The target is a type II toxin-antitoxin system RelE/ParE family toxin from Pseudomonadota.

Target sequence: MPELEWTELARADLLAIVDYISDDNPDAAQRLKDDIEAKTAKLSEYPKLYRPGRILGTRELVVWANYVIVYSEDPFVVRILRVLHAAQQWPPAAAVSSSNPASQ

Starting nanobody sequence: EVQLVESGGGLVQPGGSLRLSCAASDYTGSIEVMGWYRQAPGKGREFVAAIGIGGYANYADSVKGRFTISRDNSKNTVYLQMNSLRAEDTAVYYCAATLDLSEGREYWGQGTQVTVSS

Predicted starting complex, target first:
């Protein structure tokens, strides 16, 4: 069973989202954080549960319809790469080659 | 900057085989993931297979058991052995490479046509 790891970027992503929501609704922020943590924790048991993501080598888990957890998996580790709001651009425009026909 | 060049496409009868190759040029570093997407006429991009630098492969359900992905890290080259080909495998096959998963740095080849027709 692979270990679960969070990258520094993913941890920062989650904190930023929770902080933003907490300004107006601390209870919702806590529920989102708890739900994201619960769903990502299950990925150690079911690393291939969610379909391949927009970037080769990733998978995407949607929480509350509006939040996308980008992760990778191999036999030893499930790595949480990013936590994004659905309105955010992914992949980032600066990181995508102009020759990518599917990124539009 | 990375340039990906595919080869090995063509016309084949149902049940036949093809082997695709894709070499990354103008890049000497490590590539975290290499793999393949495909796009049939009038359809969106579909994931086919990916392989990490350590050799761990993932496949779309539609190709499991028929396609085998491999890579040669010394040449930054990825291969797709396609067996038991079917008409629904007809598509342009694009090589893709992800240099950095967290940053979403992905590059694509120009594509190679695979046509399965009797």
């Amino acid at each position: 069973m692979p270990e679960l790891e969070w990258t520094e970027l993913a941890r920062a992503d989650l904190l930023a989202i929770v902080d933003y929501i907490s300004d107006d609704n601390p209870d919702a922020a806590q529920r989102l954080k708890d739900d994201i943590e619960a769903k990502t924790a299950k990925l150690s048991e079911y690393p291939k549960l969610y379909r391949p993501g927009r970037i080769l080598g990733t998978r995407e888990l949607v929480v509350w319809a509006n939040y996308v957890i980008v992760y990778s998996e191999d036999p030893f580790v499930v790595r949480i790469l990013r936590v994004l709001h659905a309105a955010q651009q992914w992949p980032p425009a600066a990181a995508v080659s102009s020759s990518n026909p599917a990124s539009q | 900057e990375v340039q990906l060049v595919e080869s090995g496409g063509g016309l084949v009868q149902p049940g036949g085989s093809l082997r695709l190759s894709c070499a990354a040029s103008d890049y000497t570093g490590s590539i975290e993931v290499m793999g393949w997407y495909r796009q049939a006429p009038g359809k969106g991009r579909e994931f086919v297979a990916a392989i990490g630098i350590g050799g761990y492969a993932n496949y779309a359900d539609s190709v499991k058991g028929r396609f085998t992905i491999s890579r040669d890290n010394s040449k930054n080259t990825v291969y797709l052995q396609m067996n038991s080909l079917r008409a629904e495998d007809t598509a342009v096959y694009y090589c893709a490479a992800t240099l950095d998963l967290s940053e979403g740095r992905e590059y694509w080849g120009q594509g190679t046509q695979v046509t399965v027709s009797s």

Every structure and binding outcome here is a prediction drawn from a modeled interface, not a measurement.

## Round 1: position 58

The CDR2 mutation N58→D improves predicted binding. The asparagine hydrogen-bonds to target K48, R59 and E73, whereas the aspartate forms salt bridges with K48 and R59. These probably outweigh both the nearby like charge of E73 and the contacts lost with the target's C-terminal tail. D58 enters the running best.

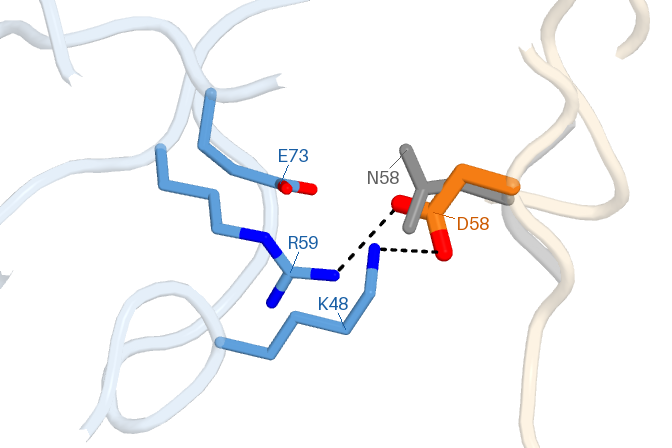
N58→D beside target K48, R59 and E73, with the old side chain gray, the new one orange and target residues blue. The close-ups each come from a single predicted structure, whose polar contacts are dashed; the text counts only contacts that most of the models share.

## Round 2: position 104

G104→N, in CDR3, is computed to be strongly unfavorable. The glycine only grazes target I55, W90, P91 and A95, and the variant cannot be placed reliably on the target. A polar amide may be ill suited to these largely nonpolar surroundings.

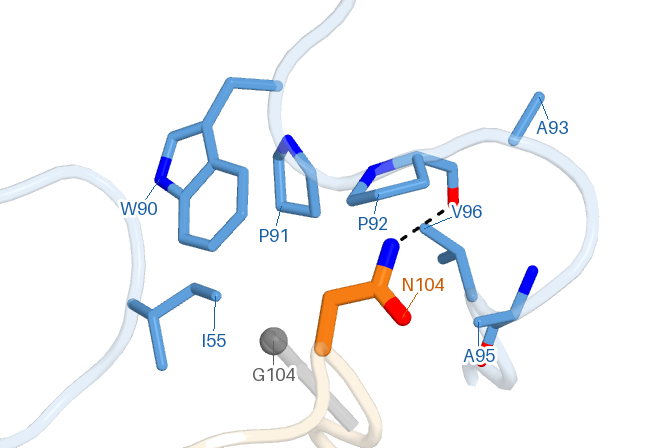
G104→N near target I55, W90, P91 and A95.

## Round 3: position 106

With E106→N in CDR3, predicted binding is reduced. Like the glutamate, the asparagine rests against target I55 and hydrogen-bonds to the L56 backbone, and it adds a bond to the R54 backbone. However, binder A96, T98 and L101 lose their packing against target L56, I55 and L81, respectively, which may cost more than the new bond provides.

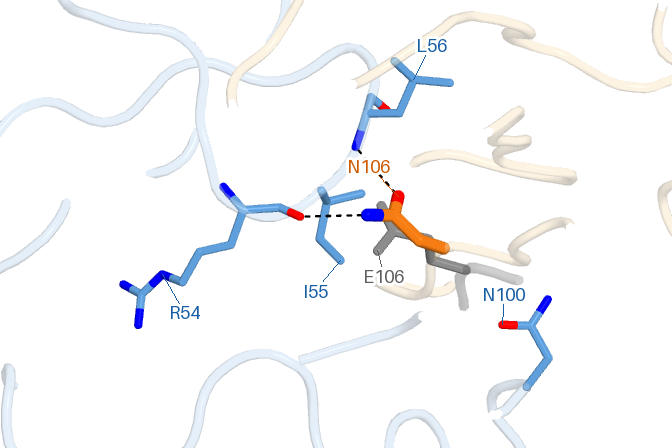
E106→N with target R54, I55 and L56.

## Round 4: position 56

Y56→K, in CDR2, reduces predicted binding. The tyrosine hydrogen-bonds to target K48 and E73 and lies along E73, D74 and P75, while the lysine keeps only the P75 contact. New contacts elsewhere, with target R82 and S97, apparently cannot replace the ring and its hydroxyl.

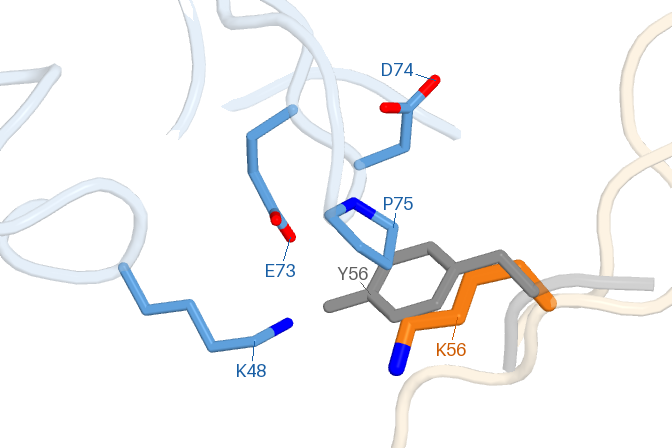
Y56→K beside target K48, E73, D74 and P75.

## Round 5: positions 35 and 104

Together, G35→Y in CDR1 and G104→I greatly reduce predicted binding. Binder G35 lightly touches target L56, and G104 sits near target I55 and W90. No dependable complex emerges once both are replaced. Crowding is plausible, but neither mutation can be blamed individually.

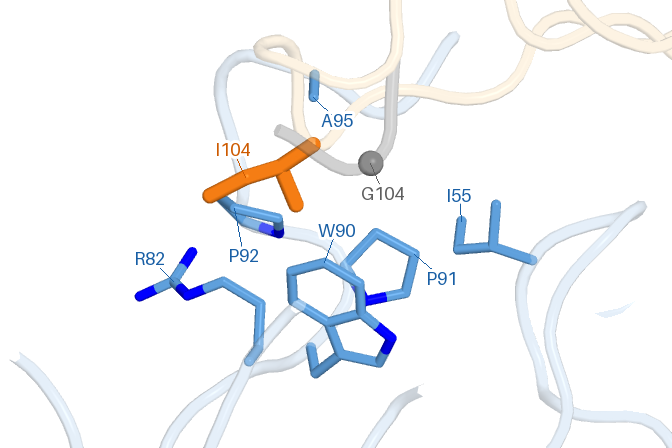
G104→I, overlaid on the earlier pose, near target I55, R82 and W90.

## Round 6: positions 33 and 101

The pairing of V33→I in CDR1 with L101→F in CDR3 is computed to be highly unfavorable. In the running best, the valine contacts target L56 and G57, and the leucine contacts G57 and L81. Although both replacements remain hydrophobic, the binding mode becomes uncertain, suggesting that shape matters at one or both sites.

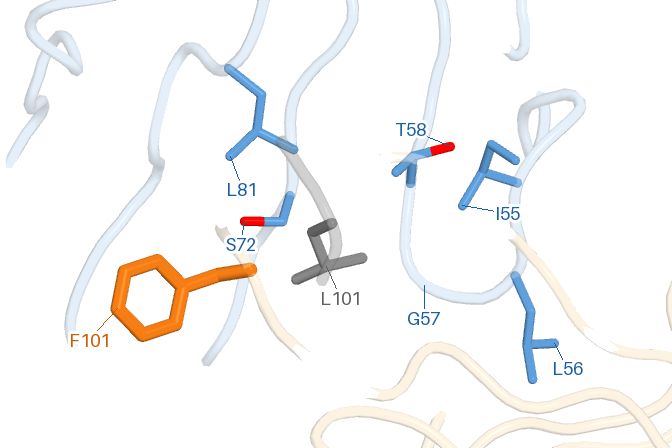
L101→F, overlaid on the earlier pose, near target G57, T58 and L81.

## Round 7: positions 103 and 106

Predicted binding is reduced by the CDR3 charge reversals E103→R and E106→R. Previously, E103 skims target W90, P92 and A95, while E106 holds target I55 and L56. The nanobody now docks differently: R103 forms a salt bridge with target D35, and R106 pairs with target E45 and hydrogen-bonds to Y46. This arrangement seems a poorer substitute for the original.

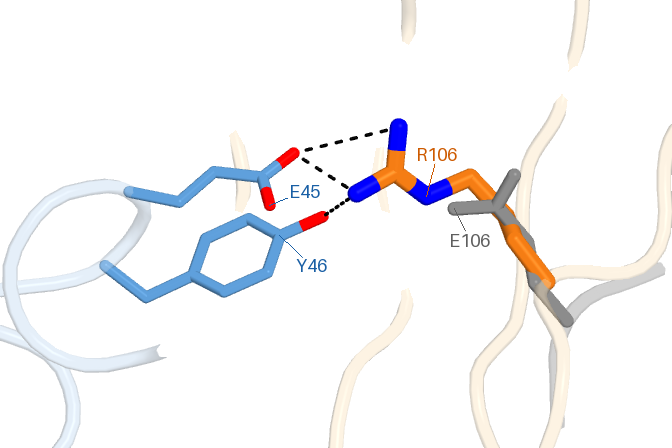
E106→R beside target E45 and Y46, with the old binder overlaid on the new pose.

## Round 8: positions 102 and 104

S102→R with G104→Y, both in CDR3, is computed to be unfavorable. Unlike glycine, the tyrosine packs against target I55, L81, R82 and W90 and hydrogen-bonds to the L81 backbone. The arginine, marginal like the serine before it, only brushes target T7. Binder T98 and L101 lose their packing against target I55 and L81, which may offset the gains, though the mutations' effects cannot be separated.

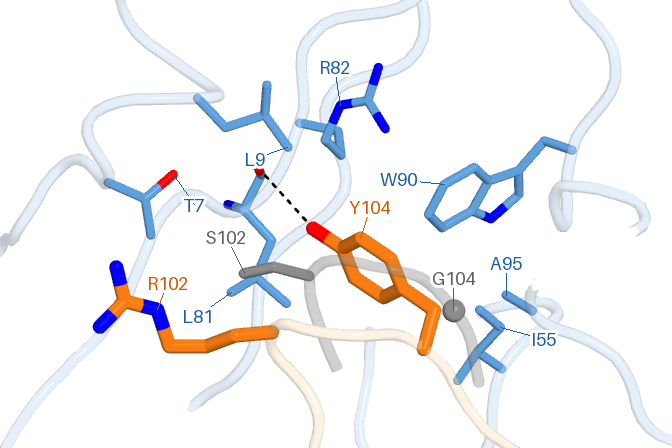
S102→R and G104→Y among target T7, I55, L81, R82 and W90.

## Round 9: position 101

L101→V sharply reduces predicted binding. The leucine spans target G57 and L81, whereas the valine variant yields no trustworthy placement. A shorter, β-branched side chain probably cannot bridge the same gap.

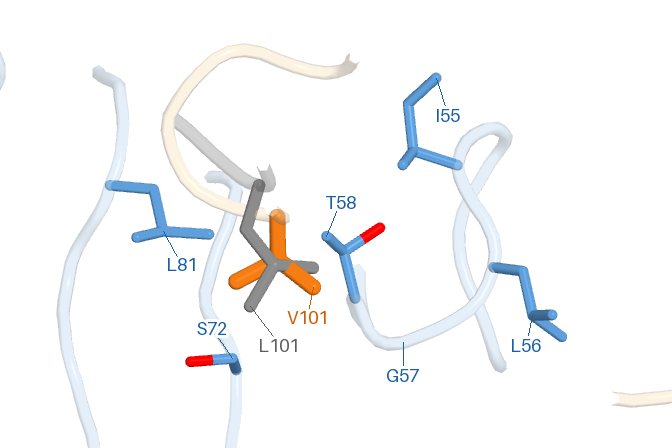
L101→V near target G57, T58 and L81.

## Round 10: positions 102 and 104

Combining S102→P with G104→N is computed to be strongly unfavorable. Both original residues make only glancing contacts, including with target W90, and the new complex is too uncertain to interpret. G104→N behaves similarly alone, so the proline's contribution is unknown.

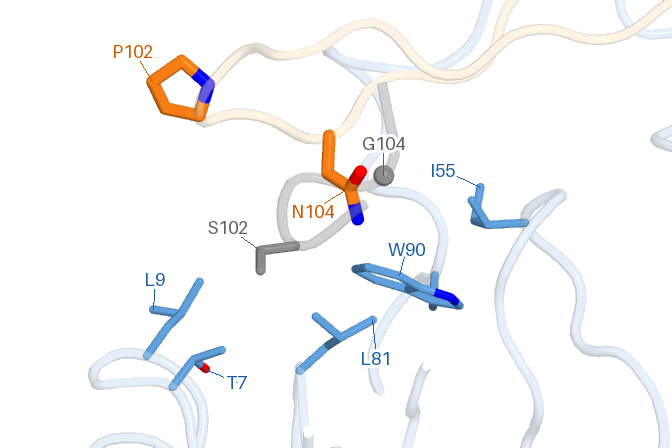
S102→P and G104→N, overlaid on the earlier pose, near target L9, I55, L81 and W90.

## Round 11: position 58

With D58→T, predicted binding is greatly reduced. The salt bridges to target K48 and R59 disappear, and the threonine scarcely reaches them or E73. Together with the earlier asparagine, this suggests that the site rewards a polar group able to reach both basic residues, preferably a carboxylate.

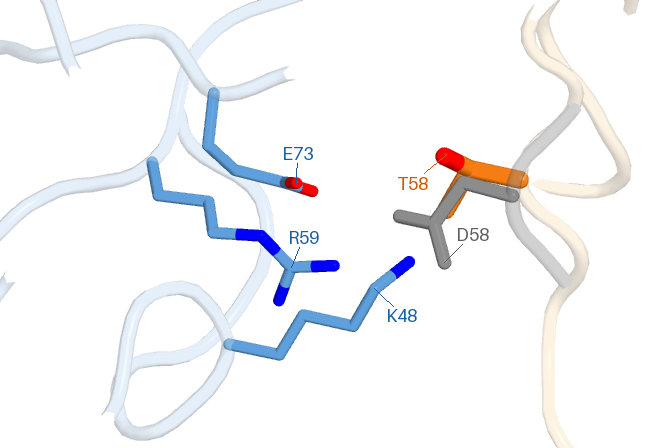
D58→T beside target K48, R59 and E73.

## Round 12: positions 33 and 106

Predicted binding is improved by V33→Y together with E106→N. The tyrosine contacts target L56 and G57, as the valine does. The asparagine again retains the contacts with target I55 and L56 and adds the R54 backbone bond, while binder A96 and T98 lose packing. Because E106→N alone is unfavorable, the gain appears to come from the tyrosine, whose ring may cover the target loop more fully. Both mutations join D58 in the running best.

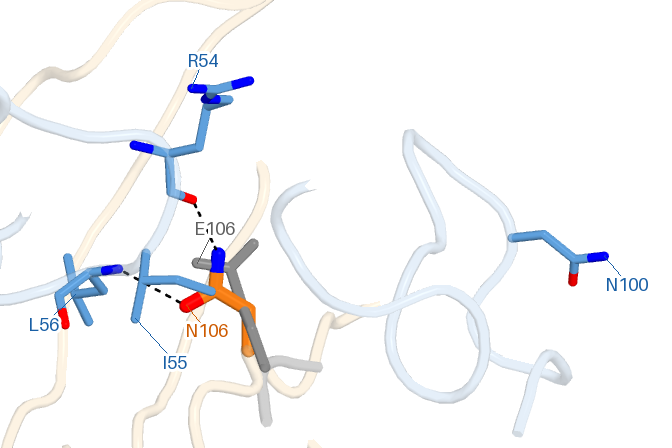
E106→N beside target R54, I55 and L56.

## Round 13: position 56

Y56→P is computed to be unfavorable. Proline makes no persistent contact, giving up the tyrosine's hydrogen bonds to target K48 and E73 and its packing along E73 to P75. As with lysine, the loss points to a preference for a broad ring with a polar tip.

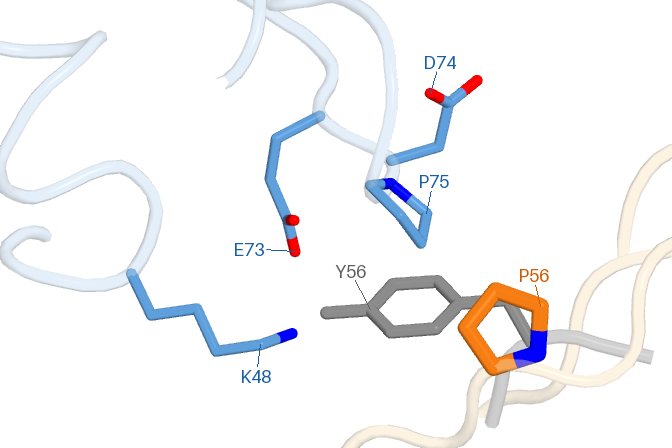
Y56→P near target K48, E73, D74 and P75.

## Round 14: positions 35 and 58

G35→W and D58→R together severely reduce predicted binding. No reliable binding mode remains, so the cause is uncertain. Tryptophan adds bulk where glycine just meets target L56, and arginine places a positive charge where aspartate pairs with target K48 and R59. Either could disrupt the interface.

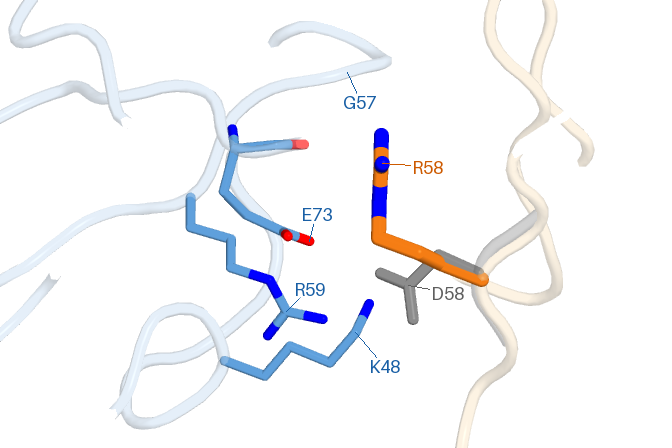
D58→R, overlaid on the earlier pose, near target K48, R59 and E73.

## Round 15: positions 35 and 105

G35→Y with the CDR3 mutation R105→Y is computed to be highly unfavorable. The glycine borders target L56 and the arginine rests on target A95, but the variant has no credible docked position. Every pair that enlarges G35 shares this result, suggesting limited room there, although the position is never changed alone.

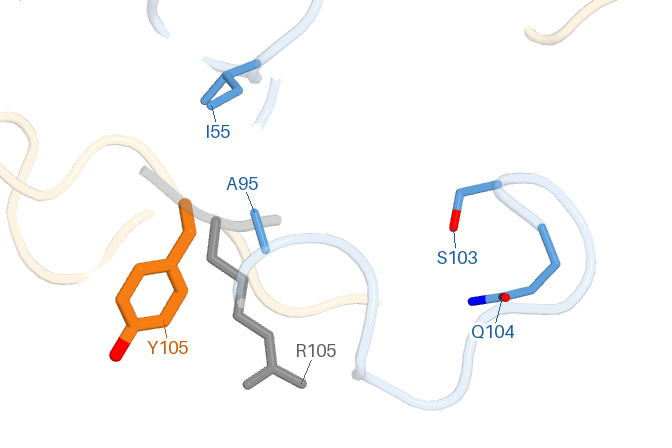
R105→Y near target I55 and A95.

## Round 16: position 98

After T98→V in CDR3, predicted binding is essentially unchanged. The threonine's hydrogen bond to the target L56 backbone gives way to nonpolar packing against the same residue, apparently an even trade between similarly sized side chains. The running best keeps T98.

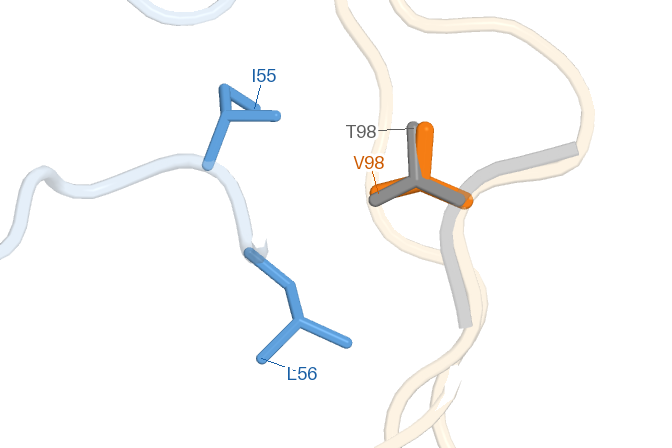
T98→V beside target I55 and L56.

## Round 17: positions 98 and 104

T98→V combined with G104→F is computed to be favorable. The valine again exchanges a hydrogen bond for packing against target L56. Where glycine offers only slight contact, phenylalanine settles against target I55, L81, R82, W90 and P92, although binder L101 loses its contact with target G57. Since T98→V alone is neutral, the gain probably comes from the ring filling this mostly hydrophobic patch. Both mutations are carried into the running best.

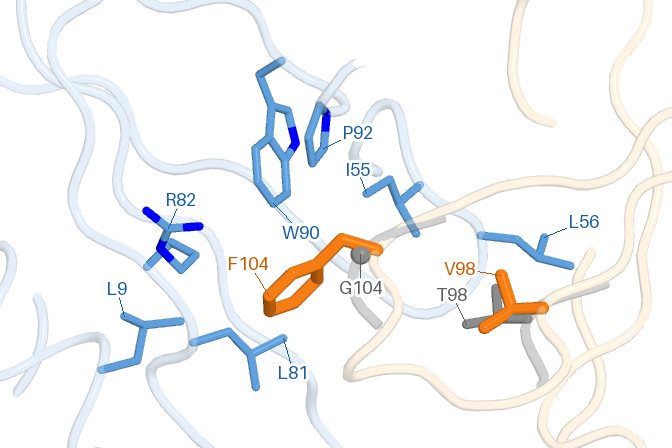
T98→V and G104→F among target I55, L56, L81, R82, W90 and P92.

## Round 18: position 98

V98→I reduces predicted binding. Isoleucine reaches target I55 as well as L56, but the binder's framework F47 loses its packing against L56. The extra carbon may disturb a fit that accommodates threonine and valine about equally. V98 is retained.

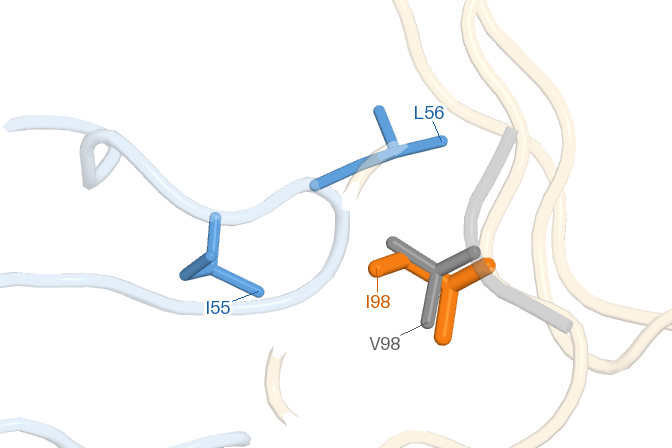
V98→I beside target I55 and L56.

## What the predictions favor

The best design overall is that of round 17, carrying V33→Y, N58→D, T98→V, G104→F and E106→N. Its interface is modeled with confidence, and its predicted binding is greatly improved over the start.

Final sequence: EVQLVESGGGLVQPGGSLRLSCAASDYTGSIEYMGWYRQAPGKGREFVAAIGIGGYADYADSVKGRFTISRDNSKNTVYLQMNSLRAEDTAVYYCAAVLDLSEFRNYWGQGTQVTVSS

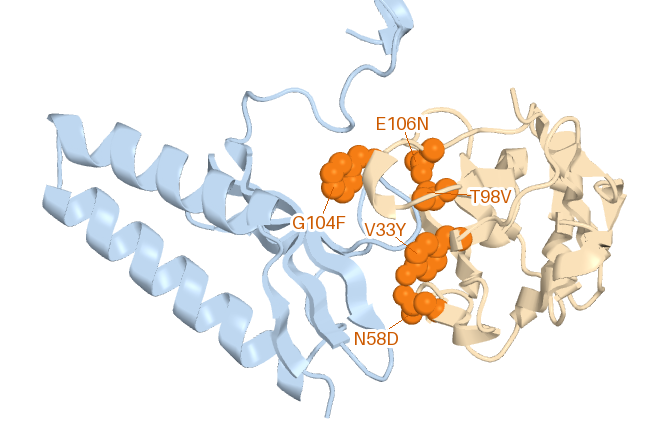
The final complex, with the target pale blue, the binder pale orange and side chains that differ from the start as orange spheres.

The predictions favor a binder that encloses the target loop from P52 to G57. Binder Y33, Y37, F47, A50 and V98 surround target L56, while Y37 and N106 hydrogen-bond to the loop's backbone. Here the binder is best served by tyrosine at 33 and a compact valine or threonine at 98; asparagine at 106 is accepted alongside Y33 but is no gain alone.

Beside this loop, the modeled interface prefers aspartate at binder position 58 for target K48 and R59, and tyrosine at binder position 56 along target E73 to P75. In CDR3, it favors leucine at 101 to reach target L81, and phenylalanine at 104 for the patch around target I55 and W90. An aromatic ring at 104 is no guarantee, since tyrosine with S102→R is unfavorable.

The predictions argue against shortening binder L101, replacing Y56 or D58, enlarging V98 or placing asparagine at 104. On the weaker evidence of paired mutations, they also discourage bulk at 35 and arginines at 103 and 106.